Student: The starting design is an antibody Fv against a Dabb family protein from Eubacteriales.

Target: MIRHIVAWAHQKGFSAEENQHNAQKVKETLEALKGQIEGVVELEVLIDPLDTSDKSVMLISLFASQAALAAYQVHPAHLEAAGFVKSVMEERICLDFDLG

Starting design: VH: DVQLQESGPSLVKPSQTLSLTCSVTGDSITRYDWSWIRKFPGNRLEYMGYVNYAGVAVYNPSLKSRISITRDTSKNQYYLDLNSVTTEDTATYYCANRDELYWGQGTLVTVSA VL: DIVLTQSPATLSVTPGNSVSLSCRASQSVYHALHWYQQKSHESPRLLIKAASRRASGIPSRFSGSGSGTDFTLSINSVETEDFGMYFCQQDFSAISTFGGGTKLEIK

Computed backbone of the complex, before any changes:
Amino acid sequence: MIRHIVAWAHQKGFSAEENQHNAQKVKETLEALKGQIEGVVELEVLIDPLDTSDKSVMLISLFASQAALAAYQVHPAHLEAAGFVKSVMEERICLDFDLG
Amino acid sequence: DVQLQESGPSLVKPSQTLSLTCSVTGDSITRYDWSWIRKFPGNRLEYMGYVNYAGVAVYNPSLKSRISITRDTSKNQYYLDLNSVTTEDTATYYCANRDELYWGQGTLVTVSA
Amino acid sequence: DIVLTQSPATLSVTPGNSVSLSCRASQSVYHALHWYQQKSHESPRLLIKAASRRASGIPSRFSGSGSGTDFTLSINSVETEDFGMYFCQQDFSAISTFGGGTKLEIK
């Protein structure tokens, strides 16, 4: 299984209210993909960081295999969701681990 | 710091495969998504496709049967192959970082008999 | 495909004056709209990322505004080095599209 973690900061130039709205929409859009894309075992988006958090939004997901993760990354539903995420988030980090 | 350099033939005959290399220095190609973009005579730009940080490619549907984008992480390079070219494929070809939106200097490829 | 329509096609301006360039998208791209400058024989140079964020090293006379379908690049007090082509790009879709460009030339 593959653990796939992605985290972002909010883009500069949005108000606090806009950041909250954008984060909620990122969460809704990405979490909906679990029901649409085969091979997604877990997918959760966290949007309420503590003050000690360096990033503001985190996707934590689990995929059945590397092939499942690759298919997810090019799936039309994911590509559409990723477009919105790119329009409101920045400073993306990605961690991919093979859990064996 | 970071530099993108396109290389390959400047002249290709119709029906052949156009093959280009983008050499990336100053950053690892496994950290970003990487694009191929071309500019036709008359300044029209077309986004051809990209290879993501994990090596998975996404292509413009208008080119899907003819295009291949691949990479070699040990050389820190990624590649464009465009099959069955015609004179309409004459353009300046650019490689670009898809995330931070910086471009190479471009290379003119002429398709001519 | 998301079509980007830039207007005007050509803009003649006397240095020192201010101008605005338009980019209109056929459907909402939210803030995923970027502006580039391209001078003759040069690669495109990113000016504005995500509708309004000036890229590193870009003079403050350049600014971007808008969201959704209507976007504007403003150049306050045009300088002689600003003449050239200007393009918008949307990357909301996985496969980006570009506008047809606006040529900024000396009046």

How does it sit?

Tutor: Numbering each chain sequentially, heavy CDR-H2 meets the target's helical Gln73 and Val74 and reaches Cys94 and Asp96 on a strand. The light chain covers helical residues from Leu79 to Ser87, plus Lys12, Phe14 and Glu90 in loops. All structures and binding effects here are predictions, not experimental findings.

Student: If we make heavy Tyr53Leu/Arg98Trp, do we lose predicted affinity?

Tutor: Yes, it falls sharply, and the mutant has no reliable pose. Heavy Tyr53 in CDR-H2 hydrogen-bonds to target Gln73 and Asp96 and rests against Cys94; leucine's side chain cannot hydrogen-bond. Removing CDR-H3's Arg98 should ease repulsion from target Lys86, but any benefit is hidden in this pair.

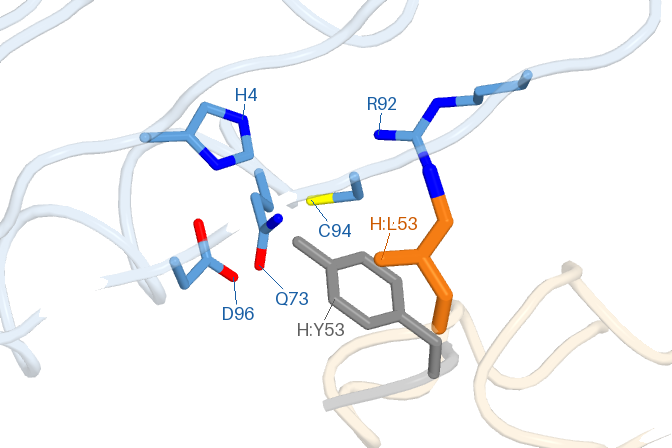
Heavy Tyr53Leu near target Gln73, Cys94 and Asp96, with the old side chain gray, the new one orange and target residues blue. These views use one predicted model apiece and draw its polar contacts as dashes; the text counts only contacts that most of the models share.

Student: Is predicted binding preserved, improved or reduced following heavy Asn52Thr/light Tyr30Ala?

Tutor: Greatly reduced, with no dependable placement. Heavy Asn52 in CDR-H2 hydrogen-bonds to target Gln73, while light Tyr30 in CDR-L1 bonds to target Lys25 and lies against Phe84. Both replacements are shorter and may fall short of those partners.

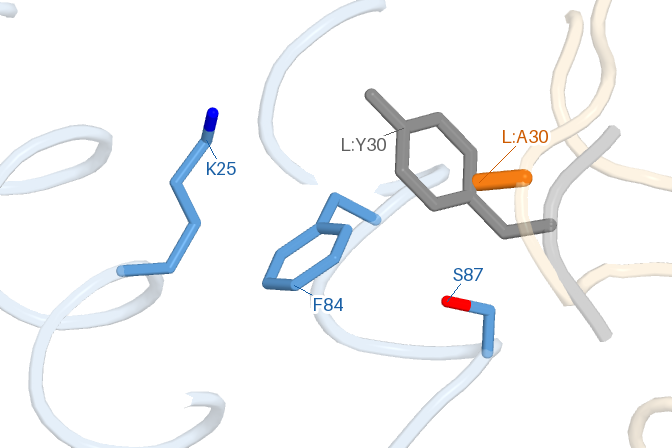
Light Tyr30Ala with target Lys25, Phe84 and Ser87.

Student: What does light His31Ile/Ala94Met do to predicted affinity?

Tutor: It lowers it steeply, leaving the pose uncertain. Light His31 in CDR-L1 leans on target Phe14, and Ala94 in CDR-L3 on target Leu79. Hydrophobic replacements sound suitable for such partners, but the lost flat ring or the longer methionine may spoil the fit.

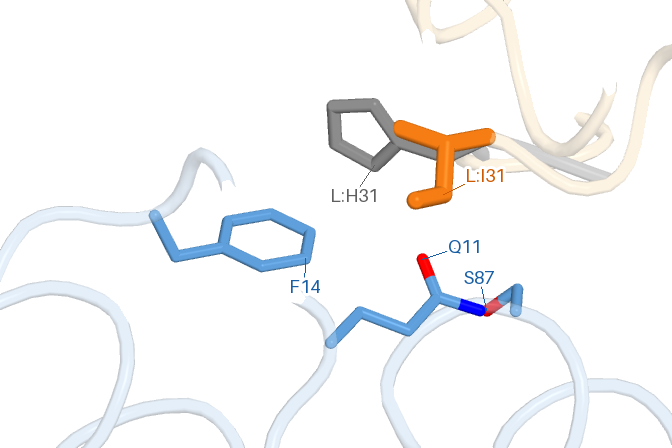
Light His31Ile, overlaid on the earlier design's pose, with target Gln11, Phe14 and Ser87.

Student: Does heavy Asn52Thr/Tyr53Phe improve modelled complementarity?

Tutor: No, predicted binding worsens greatly, and no convincing pose emerges. Phenylalanine keeps the ring but lacks the hydroxyl, and threonine lacks asparagine's amide. Together they probably undo the hydrogen bonding to target Gln73 and Asp96.

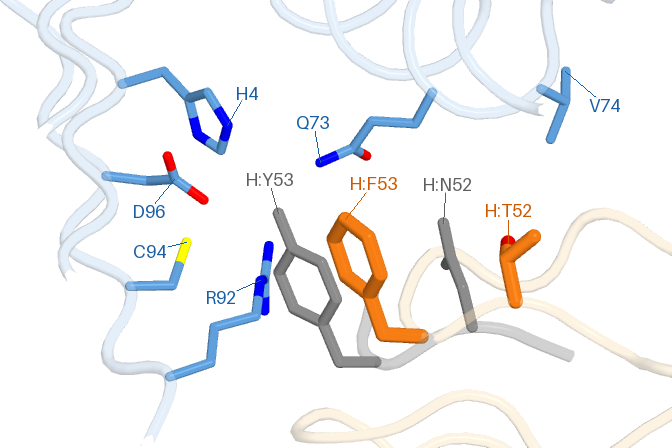
Heavy Asn52Thr/Tyr53Phe with target Gln73, Val74, Cys94 and Asp96.

Student: Does the heavy Asn52Ser/light Ala94Tyr mutant lose predicted affinity?

Tutor: Yes, it does, and its placement is doubtful. Serine may be too short to bond with target Gln73, and tyrosine too bulky where alanine meets target Leu79. Either could be responsible.

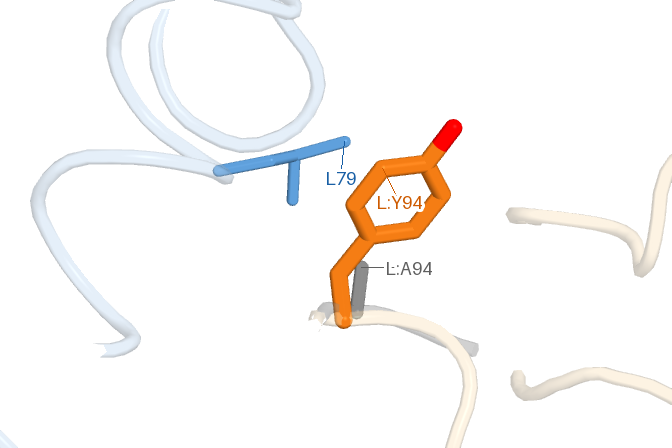
Light Ala94Tyr beside target Leu79.

Student: True or false: relative to the current lead, heavy Tyr53Trp/light Phe92Gly is predicted to favor binding.

Tutor: False; it is predicted to disfavor binding strongly, with no trustworthy pose. Glycine removes the CDR-L3 ring covering target Gly83 and Phe84. Tryptophan stays aromatic, but its hydrogen-bond donor is positioned differently from tyrosine's and may miss target Asp96.

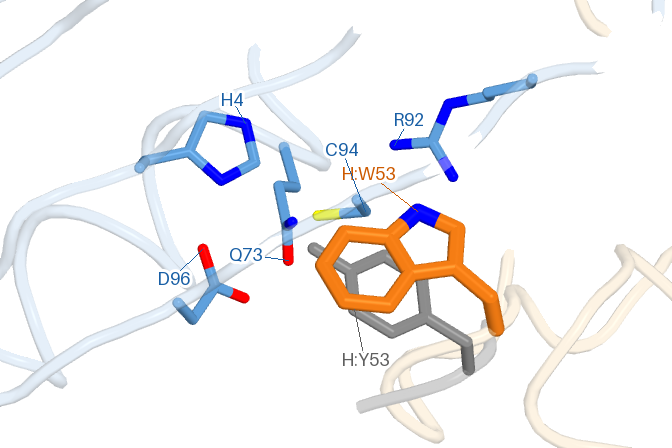
Heavy Tyr53Trp with target Gln73, Cys94 and Asp96.

Student: If we make heavy Val56Gly, do we lose predicted affinity?

Tutor: No, it is kept. This CDR-H2 position goes from resting on target Val74 to grazing it, while heavy Val58 picks up target Leu79, perhaps compensating. Without a gain, the replacement is not carried forward.

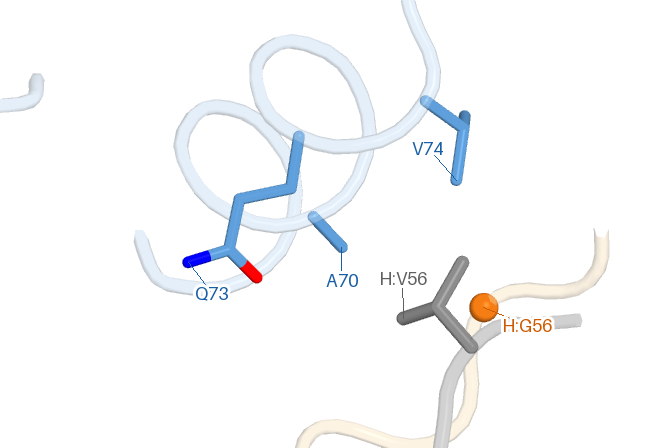
Heavy Val56Gly with target Ala70, Gln73 and Val74.

Student: Is predicted binding preserved, improved or reduced following light Phe92Tyr?

Tutor: Preserved. Tyrosine covers target Gly83 and Phe84 as phenylalanine does. Glycine's lack of a side chain lets a ring lie close to the helix, and the added hydroxyl seems tolerated. The starting design remains the current lead.

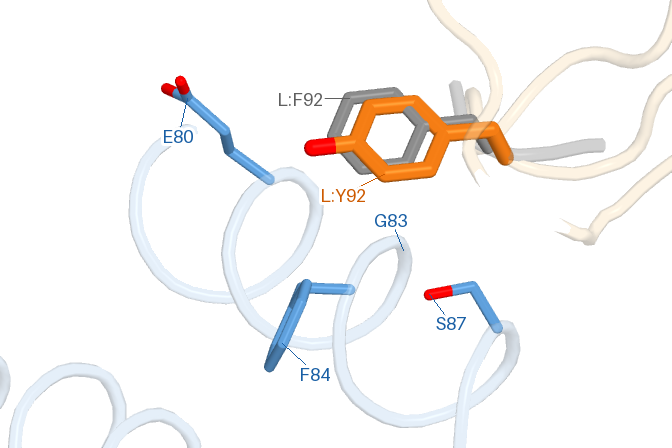
Light Phe92Tyr with target Gly83, Phe84 and Ser87.

Student: What does light Tyr30Leu do to predicted affinity?

Tutor: It lowers it sharply, and the pose becomes unreliable. This time the loss belongs to one replacement. Leucine cannot hydrogen-bond to target Lys25 and, in this design, may be the wrong shape to replace the ring against Phe84.

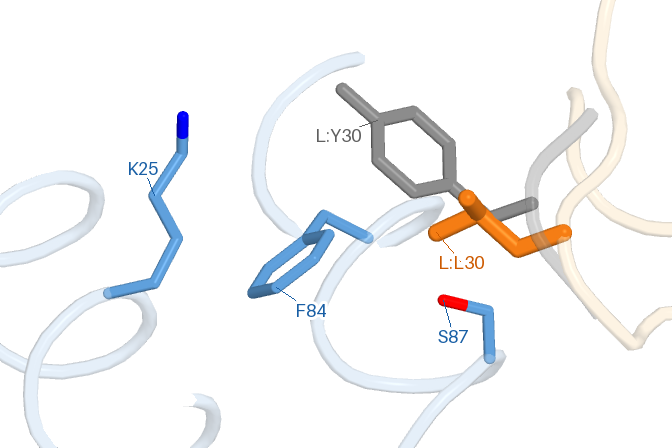
Light Tyr30Leu with target Lys25, Phe84 and Ser87.

Student: Does heavy Val58Leu/light Tyr30Glu improve modelled complementarity?

Tutor: No, predicted binding worsens, without a settled pose. Glutamate could in principle pair with target Lys25, but it makes a poor neighbor for Phe84. Leucine also reshapes CDR-H2's contact with target Val74, so the cause is unresolved.

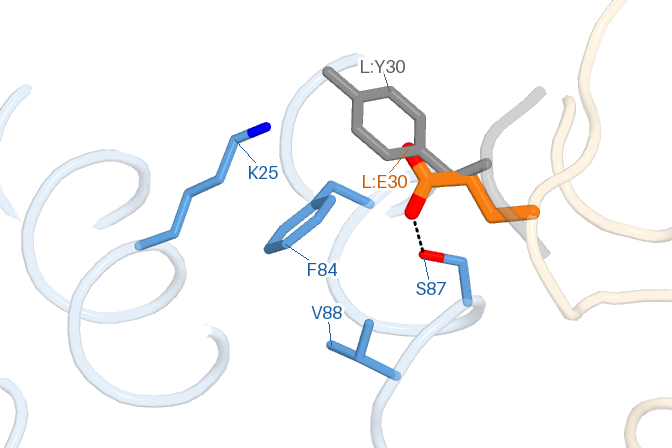
Light Tyr30Glu with target Lys25, Phe84, Ser87 and Val88.

Student: Does the heavy Tyr50Leu/light Tyr30Ile mutant lose predicted affinity?

Tutor: Yes, and it cannot be placed with confidence. Isoleucine gives up the bond to target Lys25. Heavy Tyr50 only brushes target Leu79, though its ring might help support CDR-H2.

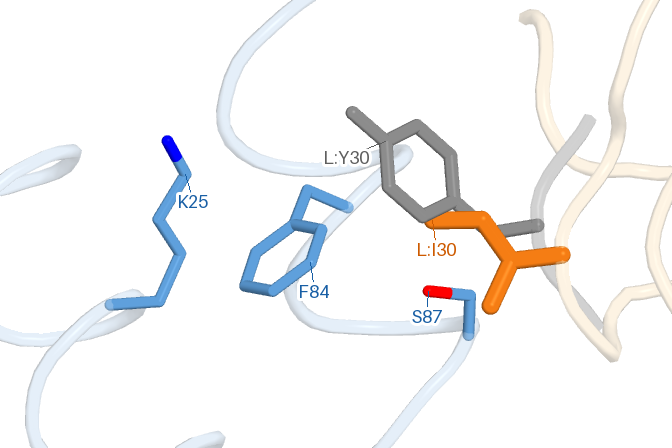
Light Tyr30Ile with target Lys25, Phe84 and Ser87.

Student: True or false: heavy Tyr53Phe/light Tyr30Trp is predicted to favor binding over the current lead.

Tutor: False; predicted binding is much weaker and the pose unresolved. Both positions stay aromatic but lose their hydroxyls, with target Gln73, Asp96 and Lys25 as the bonding partners at stake. Tryptophan's bulk may also interfere.

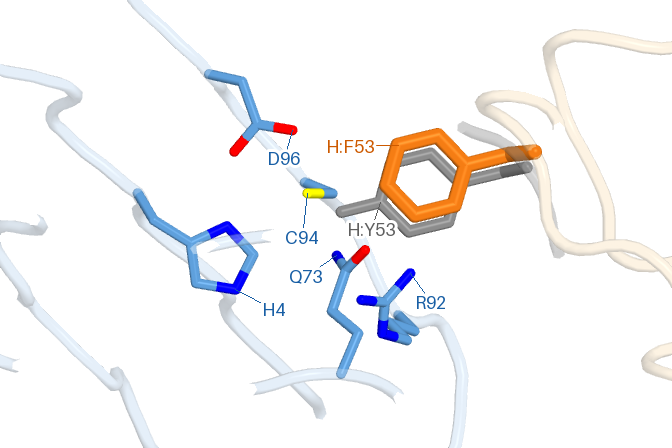
Heavy Tyr53Phe, overlaid on the earlier design's pose, with target Gln73, Cys94 and Asp96.

Student: If we make light Ser52Ile/Arg53Gln, do we lose predicted affinity?

Tutor: No, we gain it, and this becomes the current lead. In CDR-L2, light Arg53 lies against target Lys12 and forms a salt bridge with Glu90; glutamine only skims those two and Gln11. Ile52 brushes target Lys12 and Gly13, where serine has no steady contact. Removing positive charge beside Lys12 might help, but such faint contacts do not explain the gain.

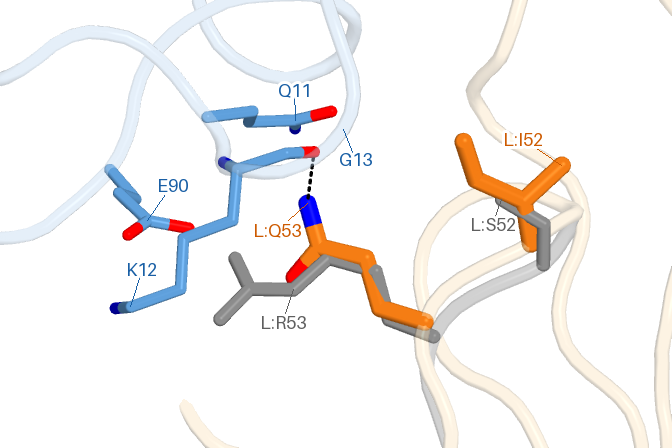
Light Ser52Ile/Arg53Gln with target Gln11, Lys12, Gly13 and Glu90.

Student: Is predicted binding preserved, improved or reduced following heavy Ala57Leu/Val58Ile?

Tutor: Preserved. In CDR-H2, Leu57 grazes target Val74 just as alanine does, and Ile58 takes over valine's contact with it. Heavy Tyr53 no longer packs against target Gln73. The extra bulk seems to find little new surface, and the current lead stays.

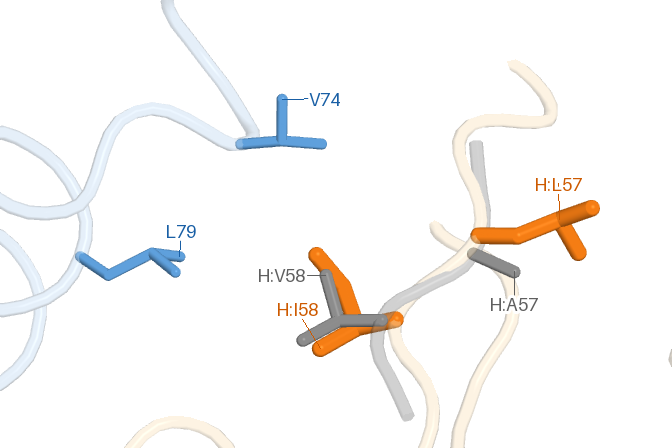
Heavy Ala57Leu/Val58Ile with target Val74 and Leu79.

Student: What does light Tyr30Val/Phe92Tyr do to predicted affinity?

Tutor: It raises it, and both replacements join the current lead. Light Val30 keeps contact with target Ser87 but gives up Lys25 and Phe84, while Tyr92 adds Ser87 to Gly83 and Phe84. So the Lys25 bond is dispensable here. Compact valine may suit the neighboring Tyr92, but the contacts do not say why it fares better than leucine or isoleucine. CDR-L2 has also changed since those mutants and the neutral Phe92Tyr, so neither replacement earns sole credit.

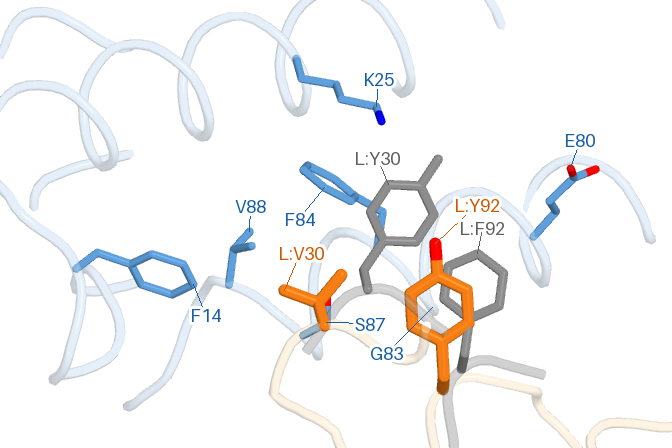
Light Tyr30Val/Phe92Tyr with target Lys25, Gly83, Phe84 and Ser87.

Student: Does light His31Leu/Asp91Thr improve modelled complementarity?

Tutor: No, predicted binding worsens greatly. Light Leu31 still touches target Phe14 and Gln11, but loses the hydrogen bond histidine now makes to Gln11. Asp91 in CDR-L3 holds target Lys86 through a salt bridge, a backbone hydrogen bond and packing; neutral threonine hardly reaches it. Both polar losses plausibly contribute.

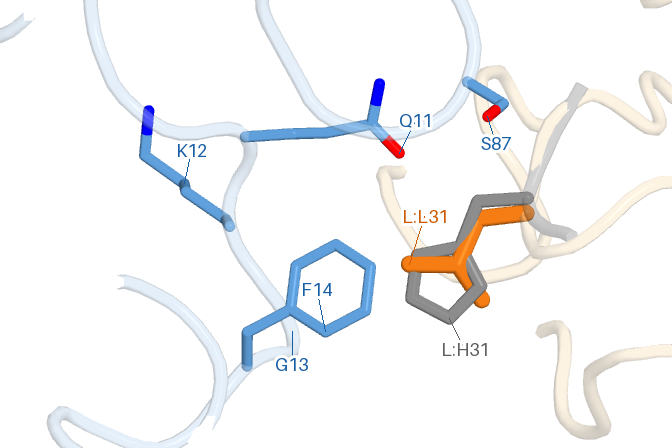
Light His31Leu with target Gln11, Gly13 and Phe14.

Student: Does the light Asp91Gln/Tyr92Trp mutant lose predicted affinity?

Tutor: Yes, heavily, and no credible pose remains. Glutamine removes the negative charge facing target Lys86, and tryptophan may be too large for tyrosine's place on Gly83, Phe84 and Ser87.

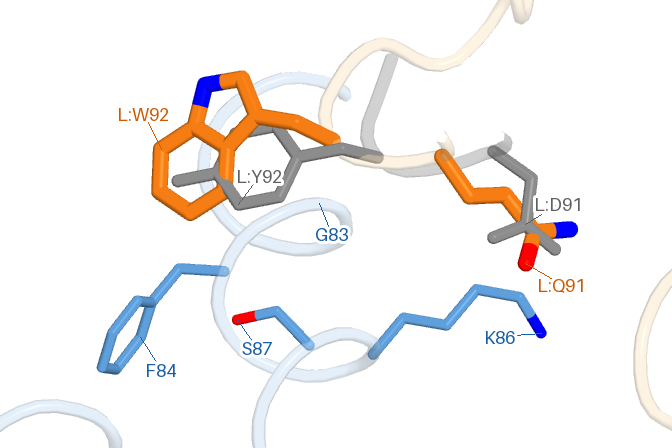
Light Asp91Gln/Tyr92Trp with target Gly83, Phe84, Lys86 and Ser87.

Student: True or false: relative to the current lead, heavy Ala54Leu is predicted to favor binding.

Tutor: True, by a wide margin, and it is carried forward. Alanine in CDR-H2 only grazes target Gln73, whereas leucine reaches Leu69 and Ala70 on the helix. Heavy Tyr53 loses its hydrogen bond to Gln73, and heavy Val56 a contact with Ala70, but burying this hydrophobic patch apparently outweighs both.

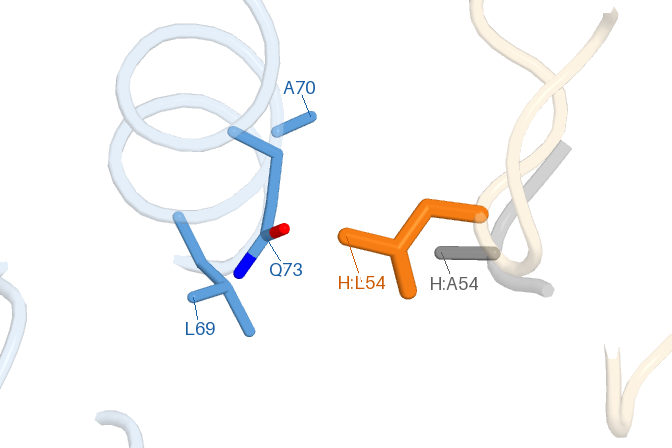
Heavy Ala54Leu with target Leu69, Ala70 and Gln73.

Student: Which design comes out best?

Tutor: The one with heavy Ala54Leu and light Tyr30Val/Ser52Ile/Arg53Gln/Phe92Tyr. It is predicted to bind far better than the start, with a confidently modelled interface.

Final design: VH: DVQLQESGPSLVKPSQTLSLTCSVTGDSITRYDWSWIRKFPGNRLEYMGYVNYLGVAVYNPSLKSRISITRDTSKNQYYLDLNSVTTEDTATYYCANRDELYWGQGTLVTVSA VL: DIVLTQSPATLSVTPGNSVSLSCRASQSVVHALHWYQQKSHESPRLLIKAAIQRASGIPSRFSGSGSGTDFTLSINSVETEDFGMYFCQQDYSAISTFGGGTKLEIK

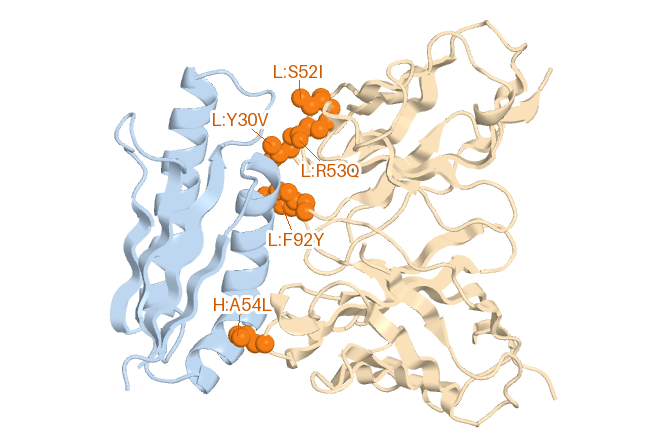
The whole final complex, with the target pale blue, the binder pale orange and side chains that differ from the start as orange spheres.

Student: So what does this target want from a binder?

Tutor: On the heavy chain, the predictions favor leucine at 54 against target Leu69 and Ala70, the clearest single gain. They keep Tyr53, packed on target Gln73 and Cys94 and bonded to Asp96, along with Asn52. Modest hydrophobic side chains at heavy 56 and 58 cover target Val74, though 56 tolerates glycine.

On the light chain, they favor phenylalanine or tyrosine at 92 over target Gly83 and Phe84, small Ala94 at Leu79, and His31 bonding to Gln11 beside Phe14. Asp91 stays opposite target Lys86, although only its backbone bond shows in the final model. Ile52 is favored together with Gln53, which ends up hydrogen-bonded to target Glu90. Val30, against target Phe14 and Ser87, is supported only alongside Tyr92 and that altered CDR-L2.

The predictions disfavor light Tyr30Leu on its own. They also argue against replacing heavy Asn52 or Tyr53, making light 31 aliphatic, neutralizing light 91, putting glycine or tryptophan at light 92, or enlarging light 94. Those warnings all come from paired replacements, so the cost of each alone is uncertain.